Student: The surface covered by this minibinder belongs to L-rhamnose mutarotase from Bacteroidota and is mostly loops, with some helix and strand.

The target sequence is MNYRAFRMKLKPGCIVEYKKRHDAIWAELENQFKAQGIYKYVILIDEETHTLFAYQETEPTTAIYPQDMGLMQKWWDYMADLMEVHPNNKPIVVPLKEMYCMKQIF

The starting binder is MKKELTPEEYAELGLRLAAKELGQEPPKKEEIDYEEIINDPIALVDDGKNAIMAQMGKDEDGNMVIALYDKNGKEIKKFTSLEEIEKYLQ

How do they meet?

Tutor: The binder's second helix and its strands lie against the target. All structures and binding effects here come from computation, with nothing measured. Each mutant carries changes to the binder and is compared with the parent, the best design so far.

Student: What happens with asparagine 39 to tyrosine and valine 45 to leucine?

Tutor: Predicted affinity stays about level, so the parent stays. In the second helix, Tyr39 keeps the backbone hydrogen bond to target Arg4 and adds packing on Arg4 and Phe6. Position 45 makes no lasting contact. Binder Gln55 and Val65 leave target Pro66, perhaps offsetting the added packing.

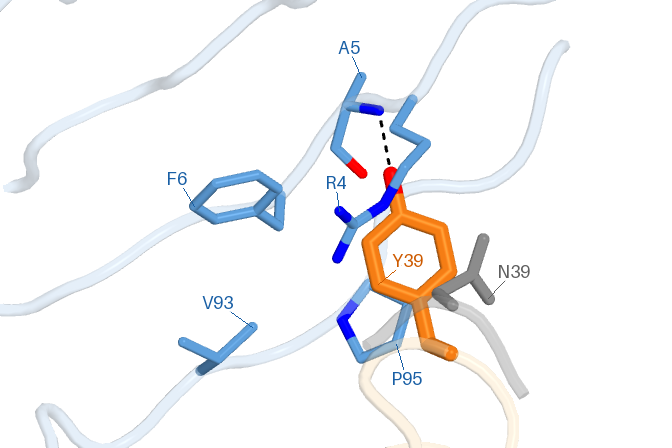
Asparagine 39 to tyrosine near target Arg4, Phe6 and Pro95, with the old side chain gray, the new orange and target residues blue. Only one of the repeated predictions is pictured each time, with dashes for its possible hydrogen bonds; the text goes by what most predictions agree on, which may be fewer bonds.

Student: And glutamine 55 to valine with glutamate 60 to aspartate?

Tutor: Computed binding hardly moves. On the second strand, Val55 still touches target Met69 but gives up glutamine's packing on Pro66 and hydrogen bond to the Gln67 backbone, so those seem dispensable. Loop residue 60 loses only a faint touch on target Ala63.

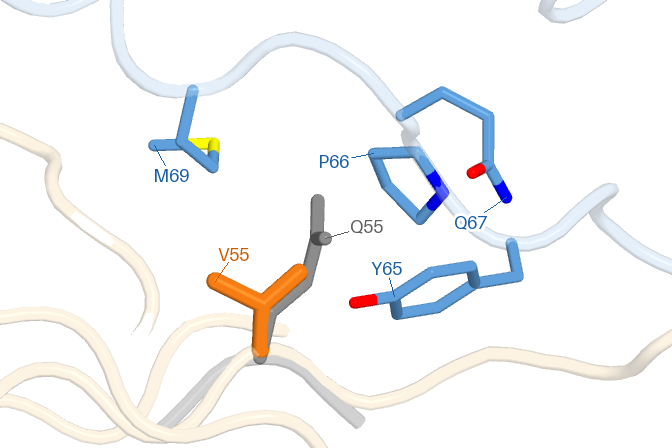
Glutamine 55 to valine beside target Pro66, Gln67 and Met69.

Student: What about isoleucine 42 to lysine with leucine 44 to alanine?

Tutor: That is a predicted loss, with no reliable placement. In the parent's first strand, Ile42 rests against target Met69, Trp76 and Lys90, and Leu44 against His86 and Asn88. A positive charge beside Lys90 could be unwelcome, as could the gap alanine leaves.

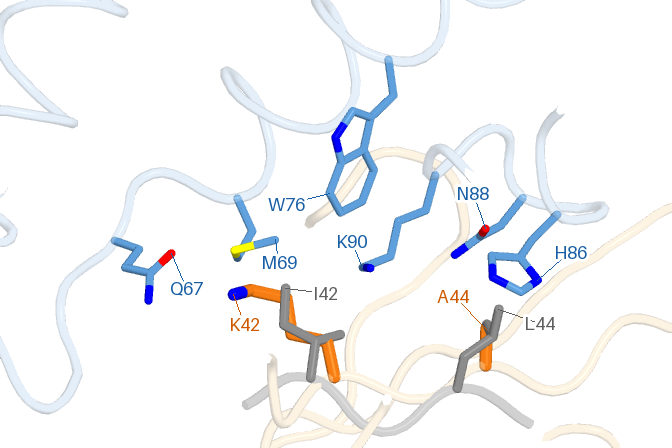
Isoleucine 42 to lysine and leucine 44 to alanine, with target Met69, Trp76, His86 and Lys90.

Student: Suppose we take glutamate 35 to lysine and leucine 44 to tyrosine.

Tutor: The mutant is about as likely to bind, by the model. Position 35, in the second helix, loses its salt bridge to target Lys97, while Tyr44 keeps leucine's partners and also reaches Pro87. A ring evidently fits here.

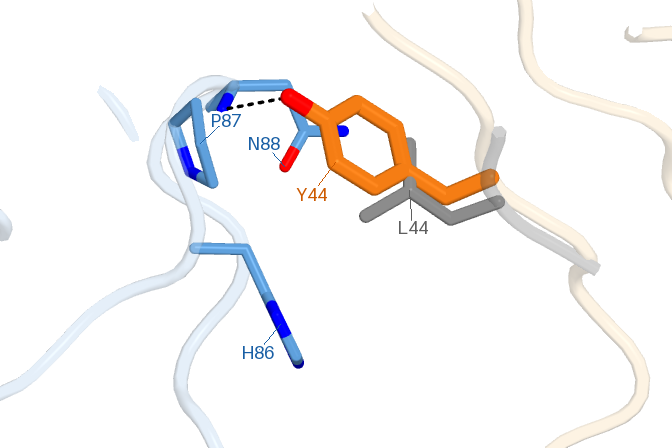
Leucine 44 to tyrosine against target His86, Pro87 and Asn88.

Student: How about valine 45 to isoleucine and glutamine 55 to histidine?

Tutor: Predicted affinity rises, and this becomes the parent. Ile45 stays off the target. His55 trades glutamine's contacts for packing on target Ala63 and Gln67 and a hydrogen bond to Gln67. Binder Lys58 gains a backbone bond to Ala63, and binder Ala67 meets target Tyr65. A closer fit along that loop may explain it, though neither change is isolated.

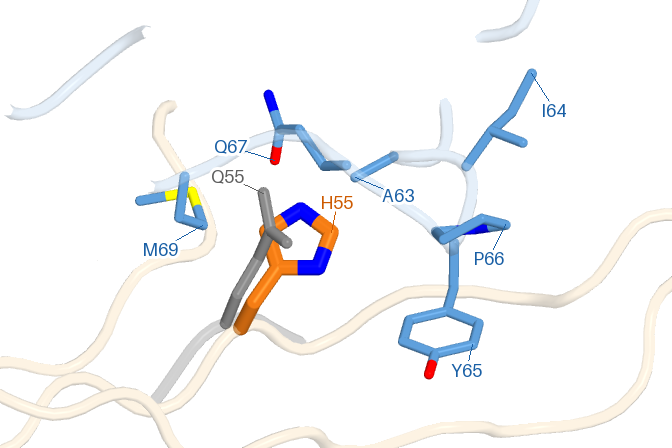
Glutamine 55 to histidine near target Ala63, Pro66 and Gln67.

Student: What of glutamate 36 to phenylalanine, aspartate 46 to histidine and glycine 73 to valine?

Tutor: They are expected to hurt badly, and the binder's position becomes uncertain. The parent's helical Glu36 touches target Pro95, its strand residue Asp46 contacts Pro87 and Asn88, and its loop residue Gly73 bonds backbone to backbone with Gly70. Added bulk could disturb any of these.

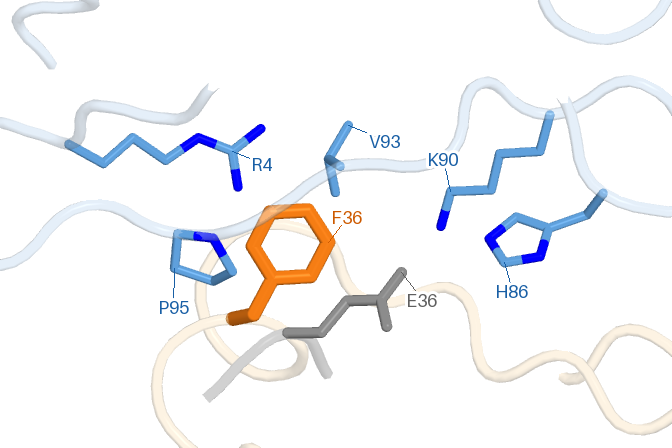
Glutamate 36 to phenylalanine near target His86, Val93 and Pro95.

Student: And glutamate 35 to aspartate with lysine 71 to leucine?

Tutor: Computed binding goes down sharply, leaving no dependable complex. Glu35 pairs with target Lys97, which a shorter acid may miss, while loop residue Lys71 only grazes target Gln73. Either change could be responsible.

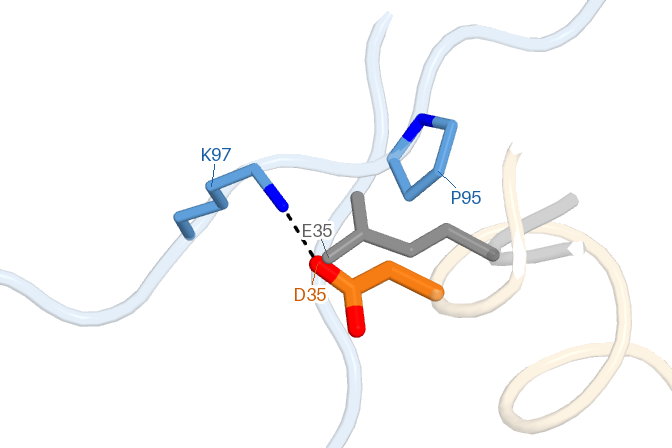
Glutamate 35 to aspartate near target Pro95 and Lys97.

Student: What comes of aspartate 59 to tryptophan, valine 65 to leucine and glutamate 75 to serine?

Tutor: A large predicted loss, without a trustworthy pose. All three sit by target Tyr65: Asp59 brushes it from the second strand, Val65 packs against it from the third, and Glu75 hydrogen-bonds to it from a loop. The larger side chains might crowd that ring.

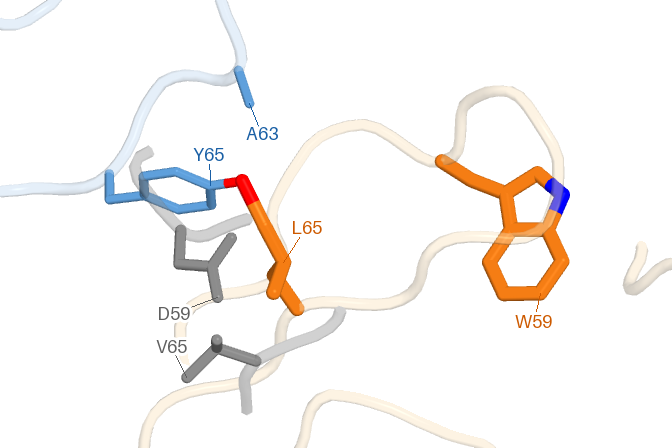
Valine 65 to leucine and aspartate 59 to tryptophan near target Ala63 and Tyr65.

Student: How do glutamate 36 to arginine and leucine 44 to phenylalanine fare?

Tutor: Predicted affinity falls, and the docking is uncertain. The parent uses these positions against target Pro95, His86 and Asn88. Since tyrosine is tolerated at 44, I suspect Arg36, a positive charge near target Lys90, but that is inference.

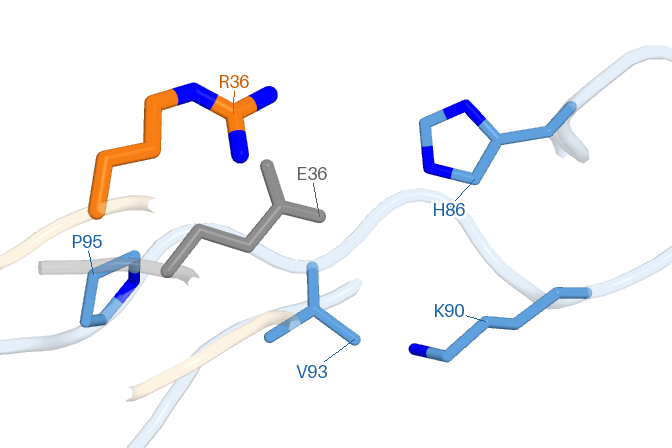
Glutamate 36 to arginine near target His86, Lys90 and Pro95.

Student: What about alanine 51 to serine, methionine 56 to lysine and glutamate 75 to leucine?

Tutor: They are expected to help greatly, and all three carry forward. On the second strand, position 51 still just brushes target Asn88, and 56 loses its faint touch on Ala63. Leu75 gives up the hydrogen bond and packing with target Tyr65, only skimming Gln67. Elsewhere, binder Asn39, Pro41 and Ile42 gain packing on target Pro95, Arg4 and Trp76, respectively. The changed residues' own contacts don't explain the gain.

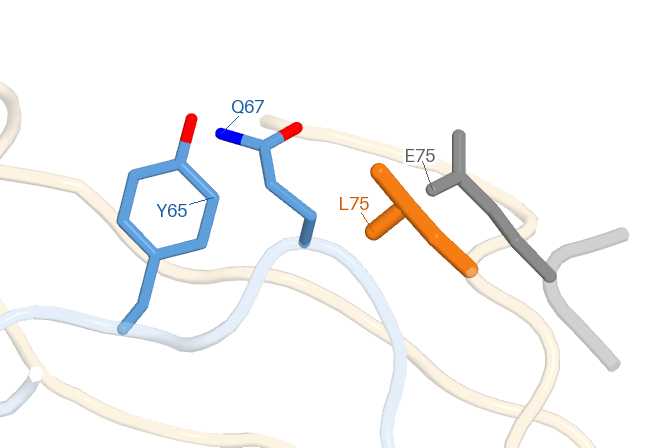
Glutamate 75 to leucine near target Tyr65 and Gln67.

Student: And alanine 18 to leucine with leucine 75 to glutamate?

Tutor: This mutant is much less likely to bind, by the model. Position 18, in the first helix, stays clear of the target, and Glu75 skims target Gln67 as leucine does. However, binder Val65 and Ala67 lose target Tyr65, and His55 loses Pro66, suggesting a looser grip on that loop.

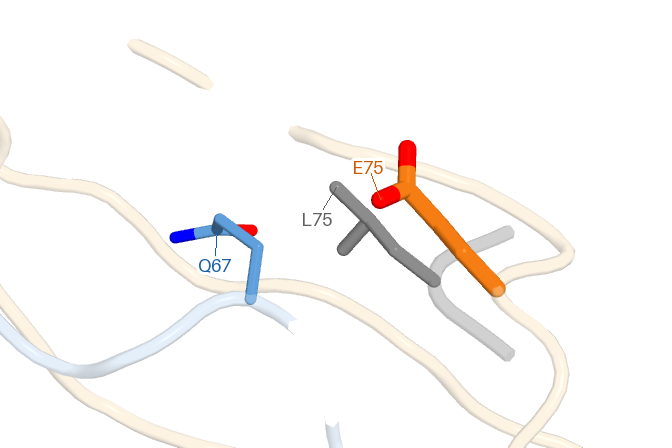
Leucine 75 to glutamate beside target Gln67.

Student: What happens with glutamate 35 to glutamine, glutamate 36 to histidine and aspartate 40 to proline?

Tutor: Predicted affinity falls steeply, with no convincing arrangement. The parent's glutamates lightly touch the target around Pro95, and Asp40 forms salt bridges with target Arg4 and Lys90. Removing these acids beside positive partners probably costs attraction, and proline may also distort the second helix.

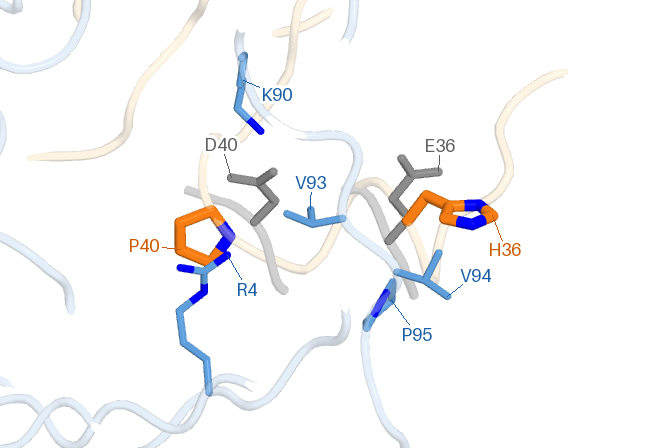
Aspartate 40 to proline and glutamate 36 to histidine, laid onto the parent's pose, near target Arg4, Lys90 and Pro95.

Student: How about glutamine 24 to leucine with leucine 75 to glutamate?

Tutor: It is a heavy predicted loss, and the pose is unreliable. Gln24 lies in a loop without lasting target contact, and Leu75 hardly meets target Gln67. Contacts explain little, but Glu75 again accompanies a drop.

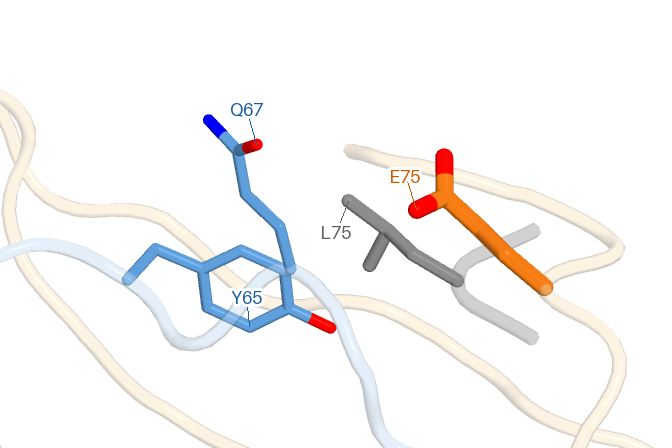
Leucine 75 to glutamate near target Tyr65 and Gln67.

Student: And glutamate 35 to aspartate with leucine 75 to glutamate?

Tutor: Computed binding goes down a long way, again without a clear placement. This parent's Glu35 only brushes target Pro95 and Lys97, so there is little contact to lose. The recurring glutamate at 75 is the likelier cause.

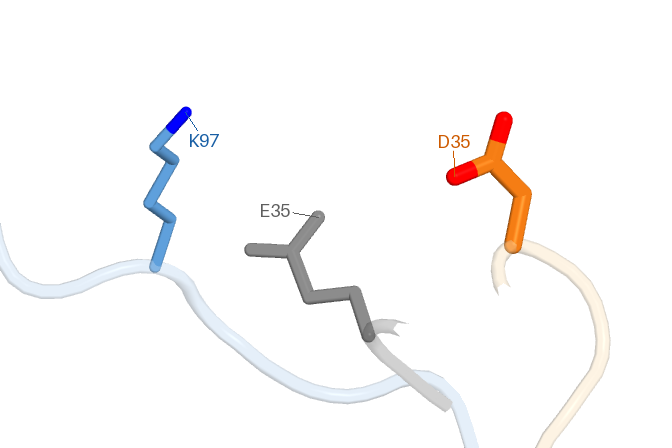
Glutamate 35 to aspartate, laid onto the parent's pose, near target Lys97.

Student: What of glycine 57 to alanine, valine 65 to leucine and glycine 73 to leucine?

Tutor: These are expected to hurt severely, and no firm pose emerges. In the parent, strand residue Gly57 grazes target Ala63, Val65 rests on Tyr65, and Gly73 bonds to the backbone of Met69 and Gly70. Such close backbone approach may leave little room for a side chain.

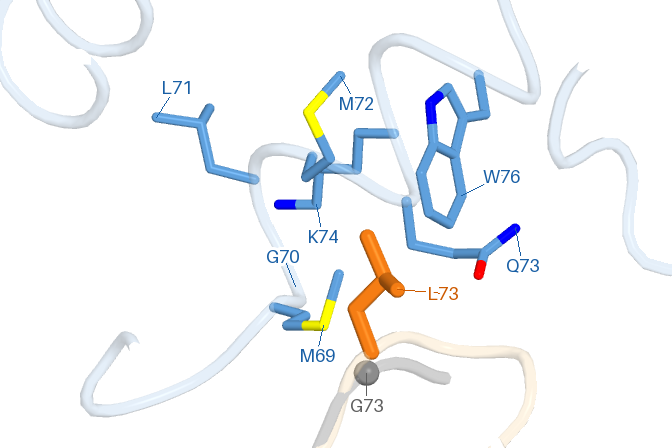
Glycine 73 to leucine, laid onto the parent's pose, near target Met69, Gly70 and Gln73.

Student: Suppose we combine glutamate 35 to aspartate with proline 41 to glycine.

Tutor: That gives a large predicted gain and a new parent. Asp35 now packs against target Pro95, while loop residue 41 lets go of Arg4. Binder Glu36 gains hydrogen bonds to target His86 and the Val93 backbone, though Ile42 leaves Met69 and Trp76. Glycine's flexibility may let the helix settle differently. Aspartate also appears in two losing mutants, so its effect seems to depend on its companions.

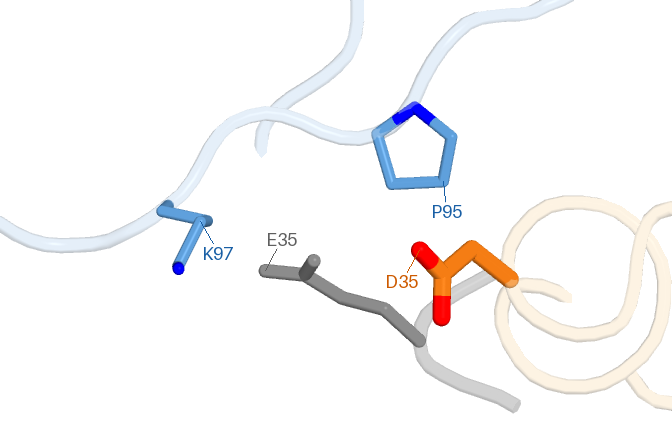
Glutamate 35 to aspartate beside target Pro95 and Lys97.

Student: What about isoleucine 42 to valine and lysine 58 to methionine?

Tutor: Predicted affinity falls. Yet Val42 still meets target Lys90, and Met58, on the second strand, keeps lysine's packing on target Thr62 and backbone bonds to Ala63 and Tyr65. Binder Asp40 even gains a salt bridge to target Arg4. The contacts leave this loss unexplained.

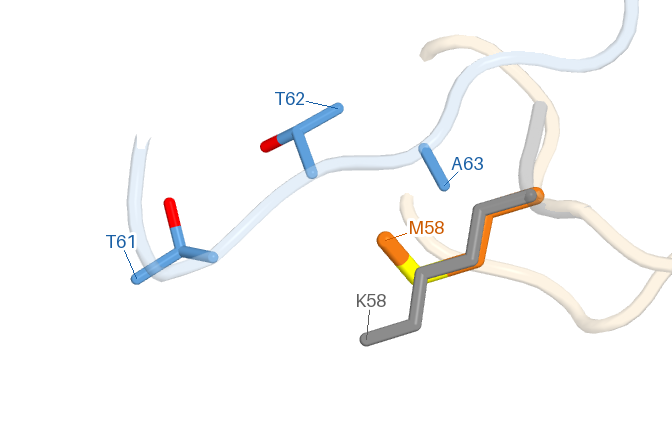
Lysine 58 to methionine near target Thr62 and Ala63.

Student: And isoleucine 42 to glutamate with glycine 73 to glutamine?

Tutor: The mutant is far less likely to bind, by the model, and has no credible pose. Glutamate offers less nonpolar surface than Ile42 for packing against target Lys90, and glutamine may disrupt Gly73's backbone bonds to target Met69 and Gly70.

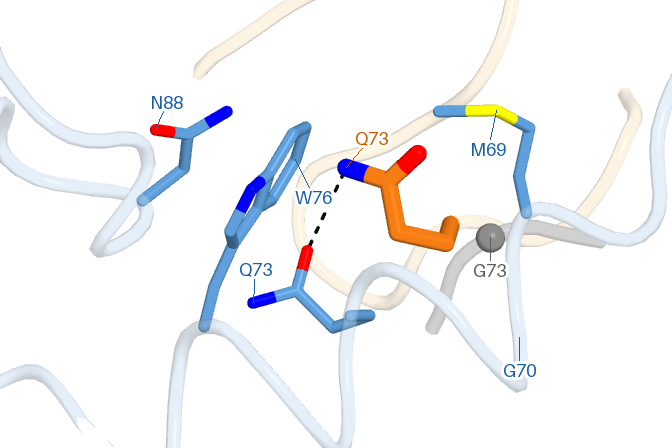
Glycine 73 to glutamine near target Met69, Gly70 and Trp76.

Student: How do lysine 56 to asparagine, lysine 58 to leucine and glycine 73 to histidine fare?

Tutor: Computed binding goes down markedly, and the binder shifts. Asn56 gains packing on target Tyr65, but Leu58 only brushes it, without the old backbone bonds. His73 trades its backbone pairing for a hydrogen bond and packing with target Gln73. Binder Glu36 loses target His86 and Val93. The new contacts apparently cannot replace the old.

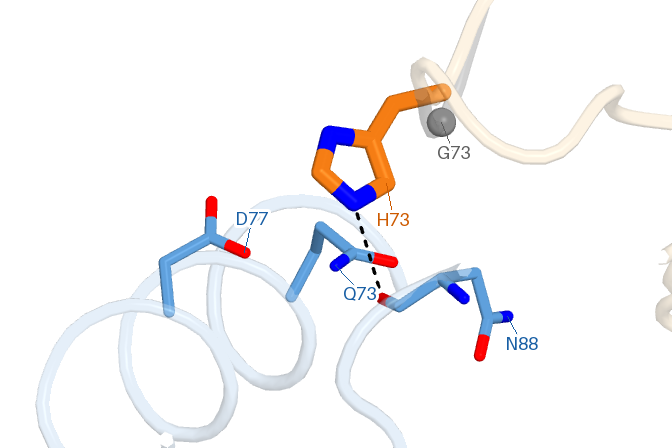
Glycine 73 to histidine, with the old binder laid onto the new pose, near target Gln73, Asp77 and Asn88.

Student: Which design is best overall?

Tutor: The parent that adds Asp35 and Gly41 to Ile45, Ser51, His55, Lys56 and Leu75. Its modelled interface is confident, and its predicted binding is far better than the starting design's.

Its sequence is MKKELTPEEYAELGLRLAAKELGQEPPKKEEIDYDEIINDGIALIDDGKNSIMAHKGKDEDGNMVIALYDKNGKLIKKFTSLEEIEKYLQ

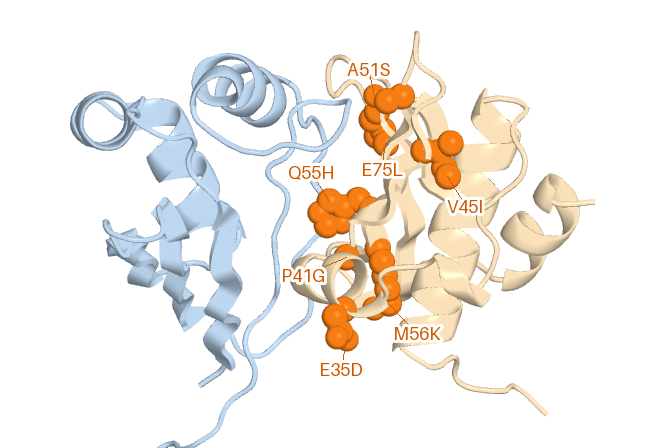
The final complex, with the target pale blue, the binder pale orange and side chains that differ from the start as orange spheres.

Student: So what does this target want from a binder?

Tutor: The predictions favor acids on the second helix, with Glu36 bonding to target His86 and Val93 and Asp40 pairing with Lys90. They favor nonpolar packing from the strands: Ile42 on target Lys90, Leu44 on His86 and Asn88, and Met53 on Met69 and Trp76. Binder His55 and Tyr69 lay rings against target Pro66 and Met69, while the small Val65 and Ala67 accommodate Tyr65. Backbone bonds from binder Lys58 and Gly73 hold the target stretch from Ala63 to Gly70.

The predictions also favor glycine at 41 alongside aspartate at 35, and leucine at 75. They argue against replacing Gly73, enlarging Val65, charging position 42, removing the acids at 36 and 40, or restoring glutamate at 75. These changes all come in combinations, so each individual preference remains an inference.